# Fitting an antibody to a DUF6922 protein

The surface our antibody covers joins a loop, carrying a tryptophan and several small polar residues, to a helix that mixes hydrophobic and charged side chains. It belongs to a DUF6922 domain-containing protein from Bacteroidota. All structures and effects on binding here come from a prediction model, not from laboratory measurement.

Here is the target: MNTSLALRIEKALGLEEGTLMILQVYHEIREEKRKLSRKIKPDLSKLRPALFWDTSFENIDWVKHKLYVIDRVMQRGNEEEKKLINDFYELQEVSELNSIQ

And here is the starting antibody Fv: VH: DVQLQESGPSLVKPSQTLSLTCSVTGDSITRSGWSWIRKFPGNRLEYMGYVNSSGSIYYNPSLKSRISITRDTSKNQYYLDLNSVTTEDTATYYCANLLDDYWGQGTLVTVSA VL: DIVLTQSPATLSVTPGNSVSLSCRASQSVGRSLHWYQQKSHESPRLLIKYASTLESGIPSRFRGRGRGTRFRLSINSVETEDFGMYFCQQRSDGHPTFGGGTKLEIK

The two are predicted to dock like this:
């Protein structure tokens, strides 16, 4: 995080100027994207936690693990859970298209 | 990045307990589910069980009387104990997170007199 | 348990040719069928998830198809690095189960 330290390390190791800072920026962007994706959730009160017995229901990354969620709910979910998940991912898809412009 | 590493003895005598540790770095084990899987000589893979984020446990029914999976969240480790082993338990043992596709390197455990 | 039957058990191919591997499930697994590659002394590596979705970092010459009980993995223009074991895995019901594997070897 310290630019002065990064420059000293880069010079000591013979790296091109800015190499460590660019890697640090990409790392920080990835971490921030993870935090944002963890906040995007369906209404958890309408999903039975038992559907997701093999992982952490409270910490599911609903964006990253979309295929896992869809597969589990479409195989074992009731009609309300299926509708909830279909609606959730259709809404997320529209939101992602609007942000890409 | 998340990394998994199995550790434990490579040789166990019949009737003893096989005990392995999976050390996880790069994320907390309380944030996902974690599994044990083994591969026998002859390339047959067997799912053994998991521990999920709440500490809830699942065991493959074929192993249910002999298997124990536990965890230590302060060390970020989870464990496999397999009781009363025989030579048929000789296998490479993997710890894994199937959802995120993280696997340890695997550890060969030979059960031999 | 859901039994996965892979065929053929061994497939000999000259690099550059294309191949197709089969996995049959004893009951429907929907799309919850995954393909792994395992080379000697390595951990399994996920290639295809949910029947047809290519895992990040996997070359596009790998392609998965199927649903229900019949699945195929295709490798277009096999490269020397592709030789090894291939396993299908289901996560549909009960605990995960694996097929017996197909060995892809140089002809």
């Amino acid at each position: 995080m310290n630019t002065s330290l990064a420059l000293r390390i880069e010079k000591a190791l013979g790296l091109e100027e800015g190499t460590l800072m660019i890697l640090q920026v990409y790392h920080e962007i990835r971490e921030e994207k993870r935090k944002l994706s963890r906040k995007i959730k369906p209404d958890l009160s309408k999903l039975r936690p038992a559907l997701f017995w093999d992982t952490s229901f409270e910490n599911i990354d609903w964006v990253k693990h979309k295929l896992y969620v869809i597969d589990r709910v479409m195989q074992r979910g009731n009609e309300e859970e299926k509708k909830l998940i279909n609606d959730f991912y259709e809404l997320q898809e529209v939101s992602e298209l609007n942000s890409i412009q | 990045d998340v990394q998994l590493q199995e550790s434990g003895p490579s040789l166990v005598k019949p009737s003893q307990t096989l005990s392995l540790t999976c050390s996880v770095t790069g994320d907390s084990i309380t944030r996902s589910g974690w599994s044990w899987i083994r591969k026998f000589p002859g390339n047959r893979l067997e799912y053994m069980g998991y521990v999920n984020s709440s500490g809830s446990i699942y065991y493959n029914p074929s192993l249910k009387s002999r298997i124990s999976i536990t965890r230590d969240t302060s060390k970020n480790q989870y464990y496999l104990d397999l009781n009363s082993v025989t030579t048929e338990d000789t296998a490479t043992y993997y710890c894994a997170n199937l959802l995120d596709d993280y696997w340890g390197q695997g550890t060969l455990v030979t059960v031999s007199a | 348990d859901i039994v996965l039957t892979q065929s053929p058990a061994t497939l000999s191919v000259t690099p550059g040719n294309s191949v197709s591997l089969s996995c049959r499930a004893s009951q429907s697994v929907g799309r919850s069928l995954h393909w792994y590659q395992q080379k000697s002394h390595e951990s399994p590596r996920l290639l295809i998830k949910y029947a047809s979705t290519l895992e990040s970092g996997i070359p596009s010459r790998f392609r998965g198809r199927g649903r229900g009980t019949r699945f195929r993995l295709s490798i277009n223009s096999v490269e020397t690095e592709d030789f090894g074991m291939y396993f299908c895995q289901q996560r549909s019901d009960g605990h995960p189960t694996f097929g017996g594997g197909t060995k892809l070897e140089i002809k």

Numbering runs sequentially along each chain, without an antibody scheme. The heavy chain mainly covers the target's loop residues from Trp53 to His65, while the light chain lies along helical residues from Leu67 to Arg76. Each candidate is made from, and compared with, the best design so far, which we call the template.

## 1. Heavy-chain S32D and N52D

This pair is predicted to be deleterious. In the template, heavy-chain Ser32 in CDR-H1 hydrogen-bonds to target Thr55, while Asn52 in CDR-H2 touches that threonine and bonds to the backbone of target Trp53. The candidate cannot be placed reliably. Two new carboxylates near target Asp54 may be repelled, though neither replacement can be blamed alone.

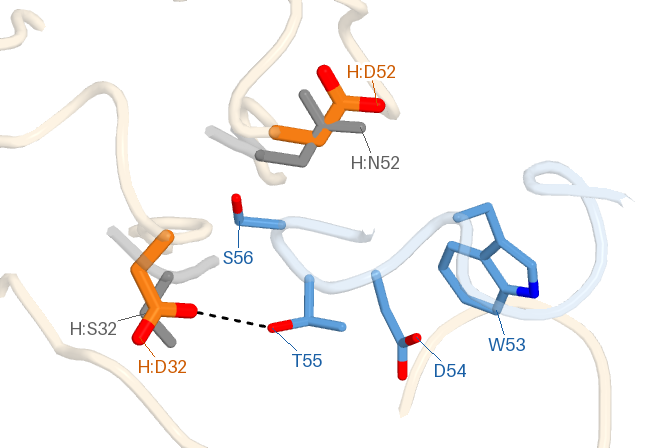
Heavy-chain S32D and N52D, with old side chains gray and new ones orange, beside target Trp53, Asp54, Thr55 and Ser56 in blue. Only one of the repeated predictions is pictured each time, with dashes for its possible hydrogen bonds; the text follows the consensus of the predictions, so the two can differ.

## 2. Light-chain Y50M

With Y50M, the candidate is predicted to bind worse. Light-chain Tyr50, in CDR-L2, rests against Leu67, Tyr68 and Asp71 of the target helix. With methionine, the binding geometry is uncertain. A flexible side chain may be a poor substitute for a broad, rigid ring.

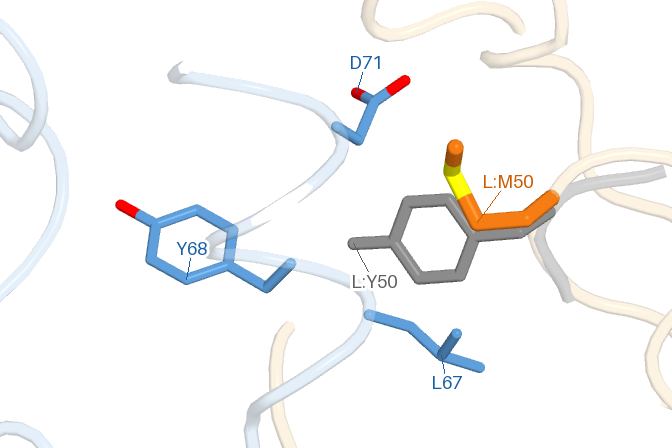
Light-chain Y50M, overlaid on the template's pose, with target Leu67, Tyr68 and Asp71.

## 3. Heavy-chain G33R and Y50Q

Together, these replacements are inferior by the score. Heavy-chain Gly33 grazes target Asp54 and Thr55, and heavy-chain Tyr50 lies against target Trp53 and Asp54, hydrogen-bonding to the tryptophan's backbone. No dependable arrangement emerges afterwards. The arginine may crowd the loop, the ring may be missed, or both.

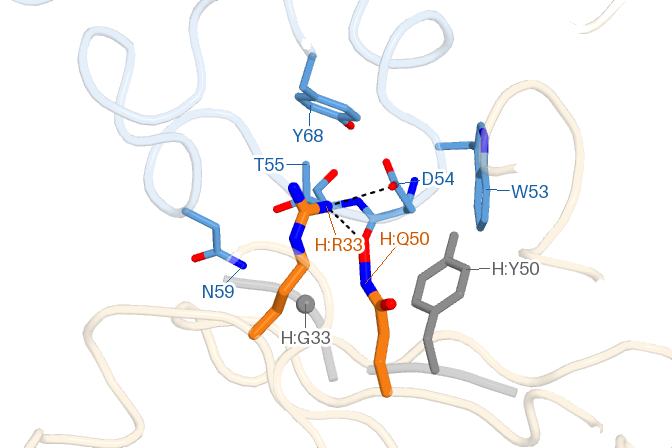
Heavy-chain G33R and Y50Q among target Trp53, Asp54, Thr55, Asn59 and Tyr68.

## 4. Heavy-chain L99F and light-chain S92E

This candidate is less likely to bind, by the model. Heavy-chain Leu99, in CDR-H3, nestles among target Thr55, His65 and Tyr68. Light-chain Ser92 hydrogen-bonds to target Gln75 and, through its backbone, to Arg76. The new contacts are unresolved, but both side chains grow, and either might overfill its space.

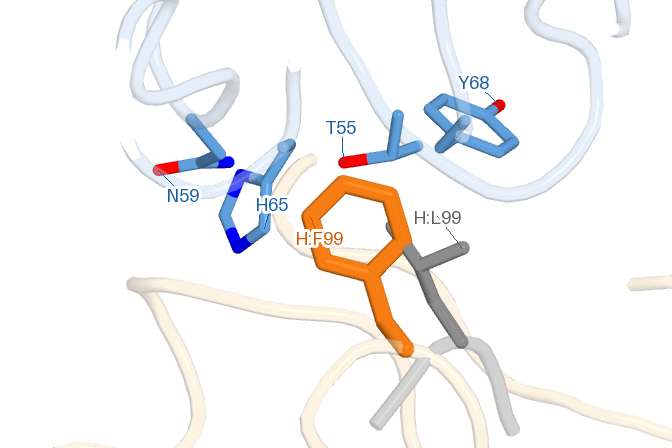
Heavy-chain L99F with target Thr55, Asn59, His65 and Tyr68.

## 5. Light-chain Y50R and T53F

The two replacements are predicted to be deleterious together. Both original CDR-L2 residues lean on target Leu67, and the tyrosine also reaches target Tyr68 and Asp71. Arginine could in principle pair with that aspartate, but the model settles on no trustworthy complex. Losing the tyrosine is a plausible cause, though the added phenylalanine may contribute.

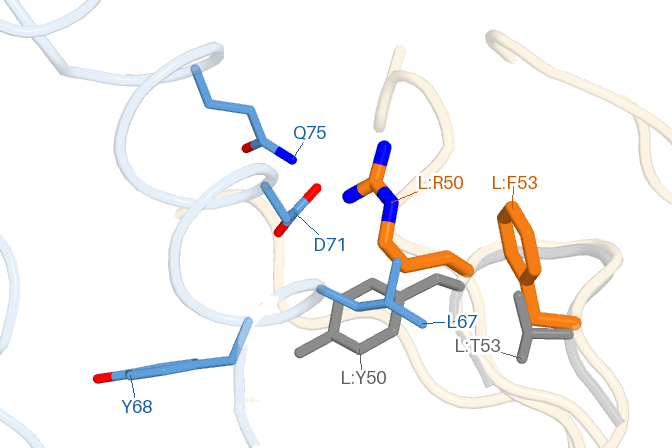
Light-chain Y50R and T53F, overlaid on the template's pose, with target Leu67, Tyr68, Asp71 and Gln75.

## 6. Light-chain Y50S

Y50S is inferior by the score, so the starting design remains our template. The candidate's placement is doubtful. Serine keeps a hydroxyl but is probably too short to span target Leu67, Tyr68 and Asp71 as tyrosine does.

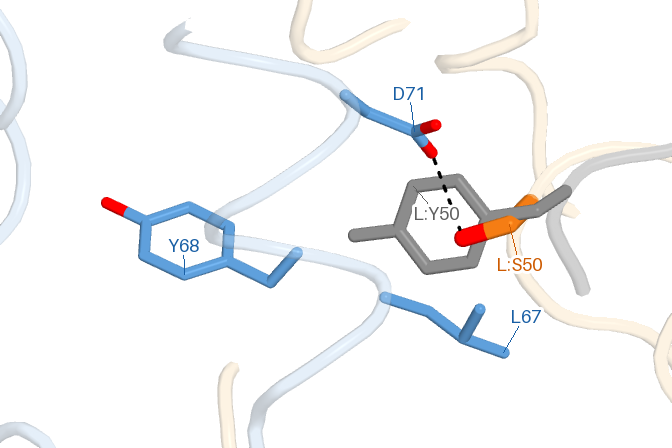
Light-chain Y50S facing target Leu67, Tyr68 and Asp71.

## 7. Heavy-chain S54A and light-chain G94E

This candidate is predicted to bind far better and becomes the template, carrying both replacements forward. Heavy-chain position 54 makes no consistent target contact as serine or alanine. In CDR-L3, light-chain Gly94 only brushes target Trp53 and Arg76, whereas Glu94 packs against Trp53.

Glutamate has methylene groups that can lie against an aromatic ring, so the added packing is a reasonable explanation. Still, neither replacement is tested alone, and we cannot assign the credit.

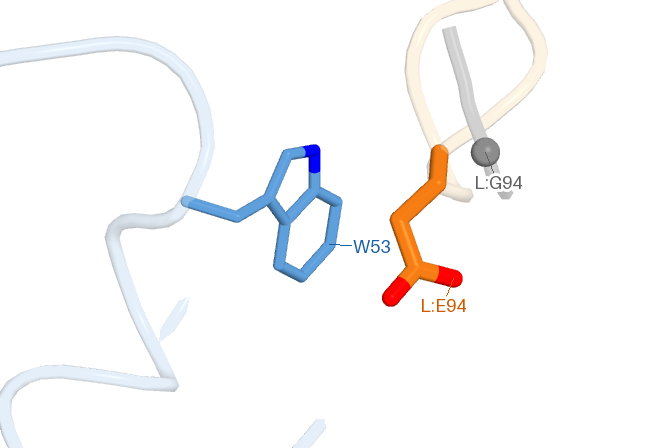
Light-chain G94E beside target Trp53.

## 8. Heavy-chain R31T

R31T is predicted to be neutral, and the template keeps its arginine. Either residue at this CDR-H1 position rests on target Asn59, suggesting that the contact needs neither length nor positive charge.

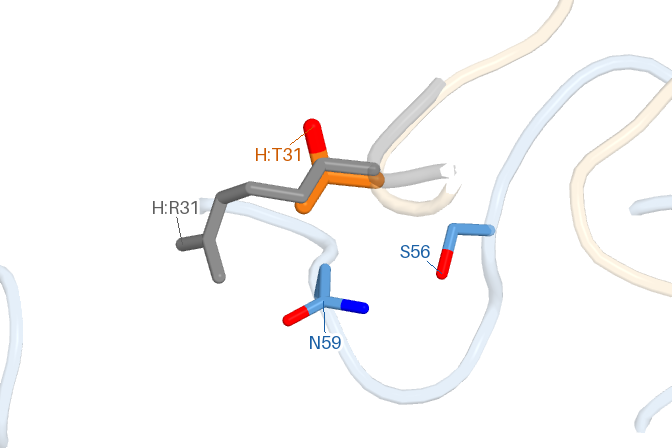
Heavy-chain R31T near target Ser56 and Asn59.

## 9. Light-chain G30L

By the score, G30L is about level with the template, and it is not kept. In CDR-L1, glycine skims target Gln75, while leucine packs against it. Heavy-chain Ser53 also gains a hydrogen bond to the backbone of target Thr55. These contacts do not explain the flat result: touching more of the target need not improve a design.

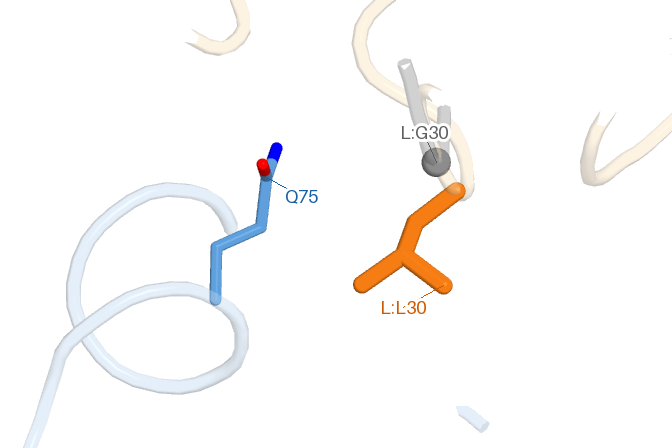
Light-chain G30L beside target Gln75.

## 10. Heavy-chain N52V

N52V is predicted to be beneficial and enters the template. The asparagine's hydrogen bond to the backbone of target Trp53 gives way to valine packing against target Asp54 and Thr55. Neighbouring heavy-chain Ser53 also loses its hydrogen bond to target Ser56.

Why might that trade pay? Polar groups must shed water to bond across an interface, so a compact nonpolar side chain that fits well can be worth more.

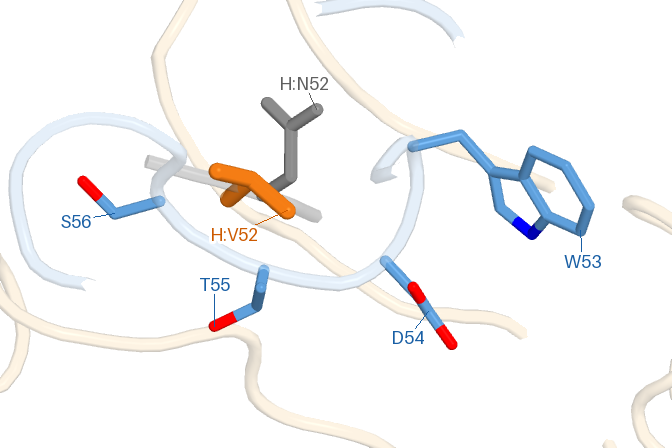
Heavy-chain N52V along target Trp53, Asp54, Thr55 and Ser56.

## 11. Light-chain S32A

With S32A, the candidate is far less likely to bind, by the model. Light-chain Ser32, in CDR-L1, hydrogen-bonds to target Asp71 in the starting design, but in the current template it only grazes Asp71 and Gln75. With alanine, the complex has no reliable geometry. The hydroxyl may suit this polar neighbourhood, although such faint contacts do not account for so large a loss.

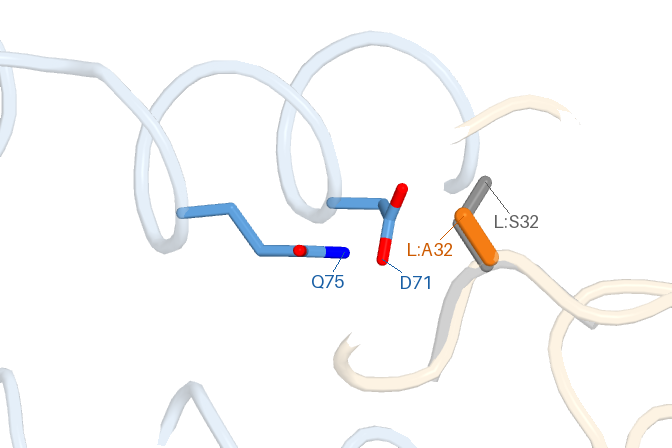
Light-chain S32A, overlaid on the template's pose, with target Asp71 and Gln75.

## 12. Light-chain Y50L

The Y50L candidate is predicted to bind worse. Leucine retains the tyrosine's contacts with target Leu67 and Asp71 but loses target Tyr68. Hydrophobicity alone seems insufficient here, and the ring's reach probably matters.

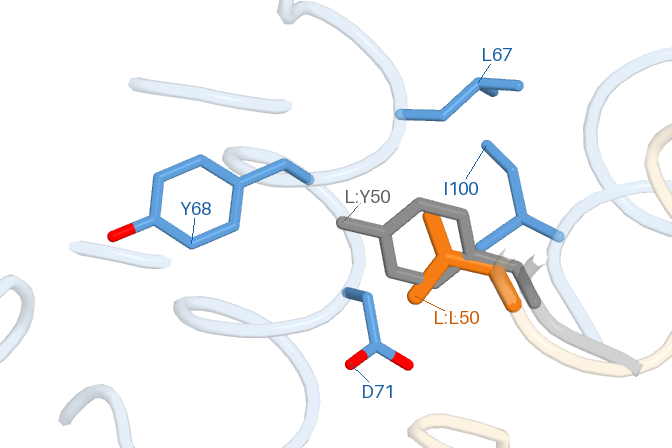
Light-chain Y50L with target Leu67, Tyr68, Asp71 and Ile100.

## 13. Heavy-chain Y50R

On the heavy chain, Y50R is superior by the score and is carried forward. The template's tyrosine lies against target Trp53 and Asp54, while arginine contacts only Asp54. A positive charge beside that aspartate may be favorable, although no salt bridge is modelled. The glutamine tried here earlier lacks that charge, but it comes with a second replacement, which clouds the comparison.

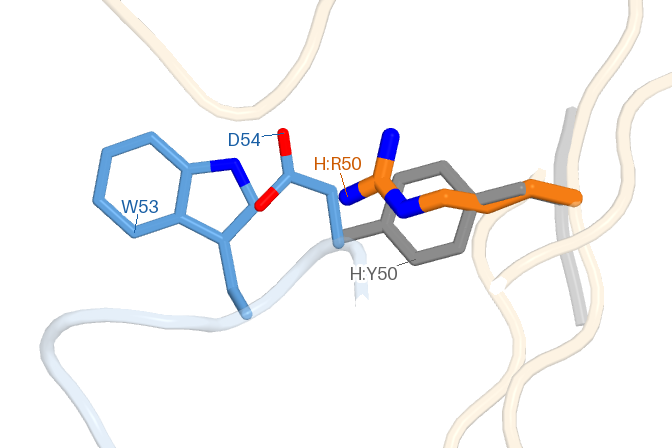
Heavy-chain Y50R beside target Trp53 and Asp54.

## 14. Heavy-chain S32G

S32G is predicted to be neutral, leaving the template unchanged. Serine hydrogen-bonds to target Thr55, whereas glycine makes only glancing contact with Thr55 and Ser56. That bond therefore looks dispensable, and its loss alone probably would not explain the first candidate's result.

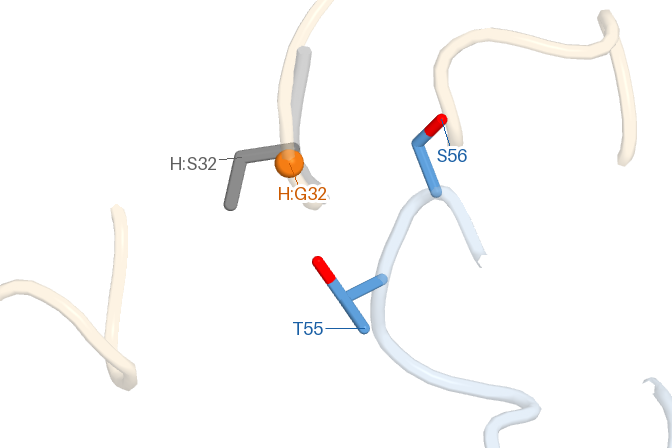
Heavy-chain S32G near target Thr55 and Ser56.

## 15. Heavy-chain R31S

The R31S candidate is predicted to bind about as well as the template and is not adopted. Arginine's packing against target Asn59 dwindles to serine's light touch on target Thr55, Ser56 and Asn59. As with threonine, the side chain's identity seems to matter little.

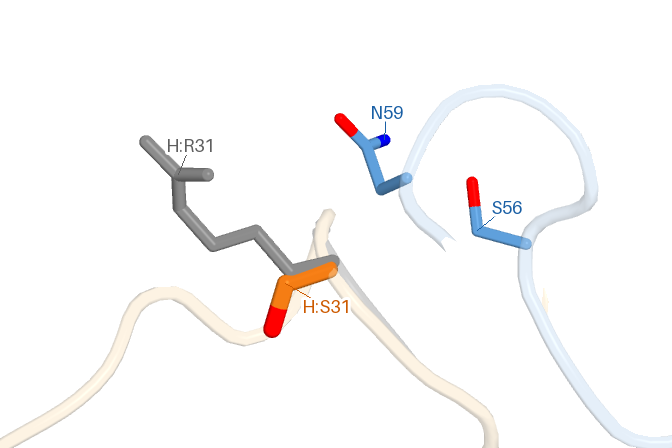
Heavy-chain R31S with target Ser56 and Asn59.

## 16. Light-chain Y50N

Y50N is predicted to be strongly deleterious. Like leucine, asparagine keeps contact with target Leu67 and Asp71 but loses Tyr68. A new backbone hydrogen bond from light-chain Asp93 to target Trp53 does not compensate. A short polar amide presumably forfeits both the ring's reach and its hydrophobic surface.

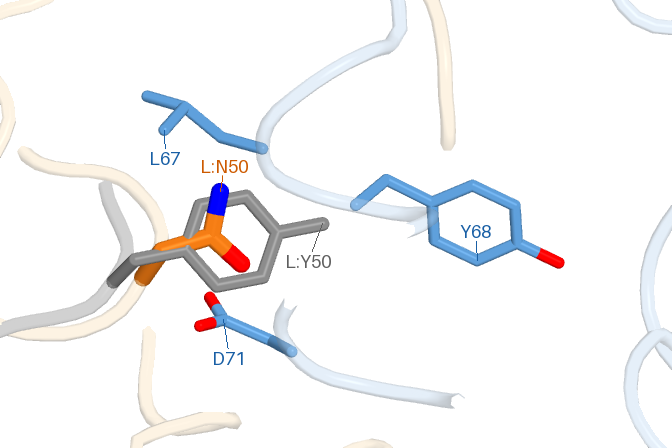
Light-chain Y50N facing target Leu67, Tyr68 and Asp71.

## What this target wants

The best design combines heavy-chain Y50R, N52V and S54A with light-chain G94E. It is predicted to bind far better than the start, with a confidently modelled interface.

Here is its sequence: VH: DVQLQESGPSLVKPSQTLSLTCSVTGDSITRSGWSWIRKFPGNRLEYMGRVVSAGSIYYNPSLKSRISITRDTSKNQYYLDLNSVTTEDTATYYCANLLDDYWGQGTLVTVSA VL: DIVLTQSPATLSVTPGNSVSLSCRASQSVGRSLHWYQQKSHESPRLLIKYASTLESGIPSRFRGRGRGTRFRLSINSVETEDFGMYFCQQRSDEHPTFGGGTKLEIK

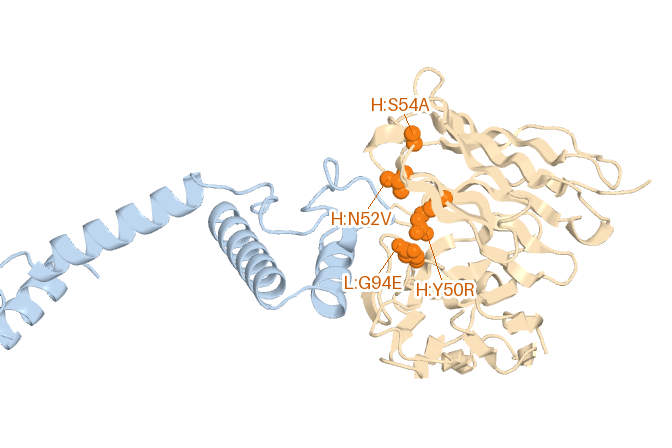
The final complex, with the target pale blue, the binder pale orange and side chains that differ from the start as orange spheres.

On the target's loop, the predictions favor a compact nonpolar valine at heavy-chain position 52, against target Asp54 and Thr55, and arginine at heavy-chain position 50, beside Asp54. They also favor light-chain Glu94 against target Trp53, with the caveat that it arrives together with heavy-chain Ala54.

On the helix, they favor keeping the ring of light-chain Tyr50 across target Leu67, Tyr68 and Asp71. Every candidate replacing it fares worse, although no other aromatic residue is tried. They also favor keeping the small, polar light-chain Ser32.

Other contacts persist without being tested individually. Heavy-chain Leu99 sits among target Thr55, His65 and Tyr68, and heavy-chain Asp100 forms a salt bridge with target Lys64 and a hydrogen bond to His65. Light-chain Thr53 meets target Leu67, and the backbone of light-chain Ser92 bonds to target Arg76.

Heavy-chain positions 31 and 32 and light-chain position 30 tolerate the single replacements tried, without gain. The predictions argue against removing the light-chain Tyr50 ring or Ser32 hydroxyl and, more tentatively, against adding aspartates opposite the target's loop or bulk at heavy-chain positions 33 and 99 and light-chain position 92.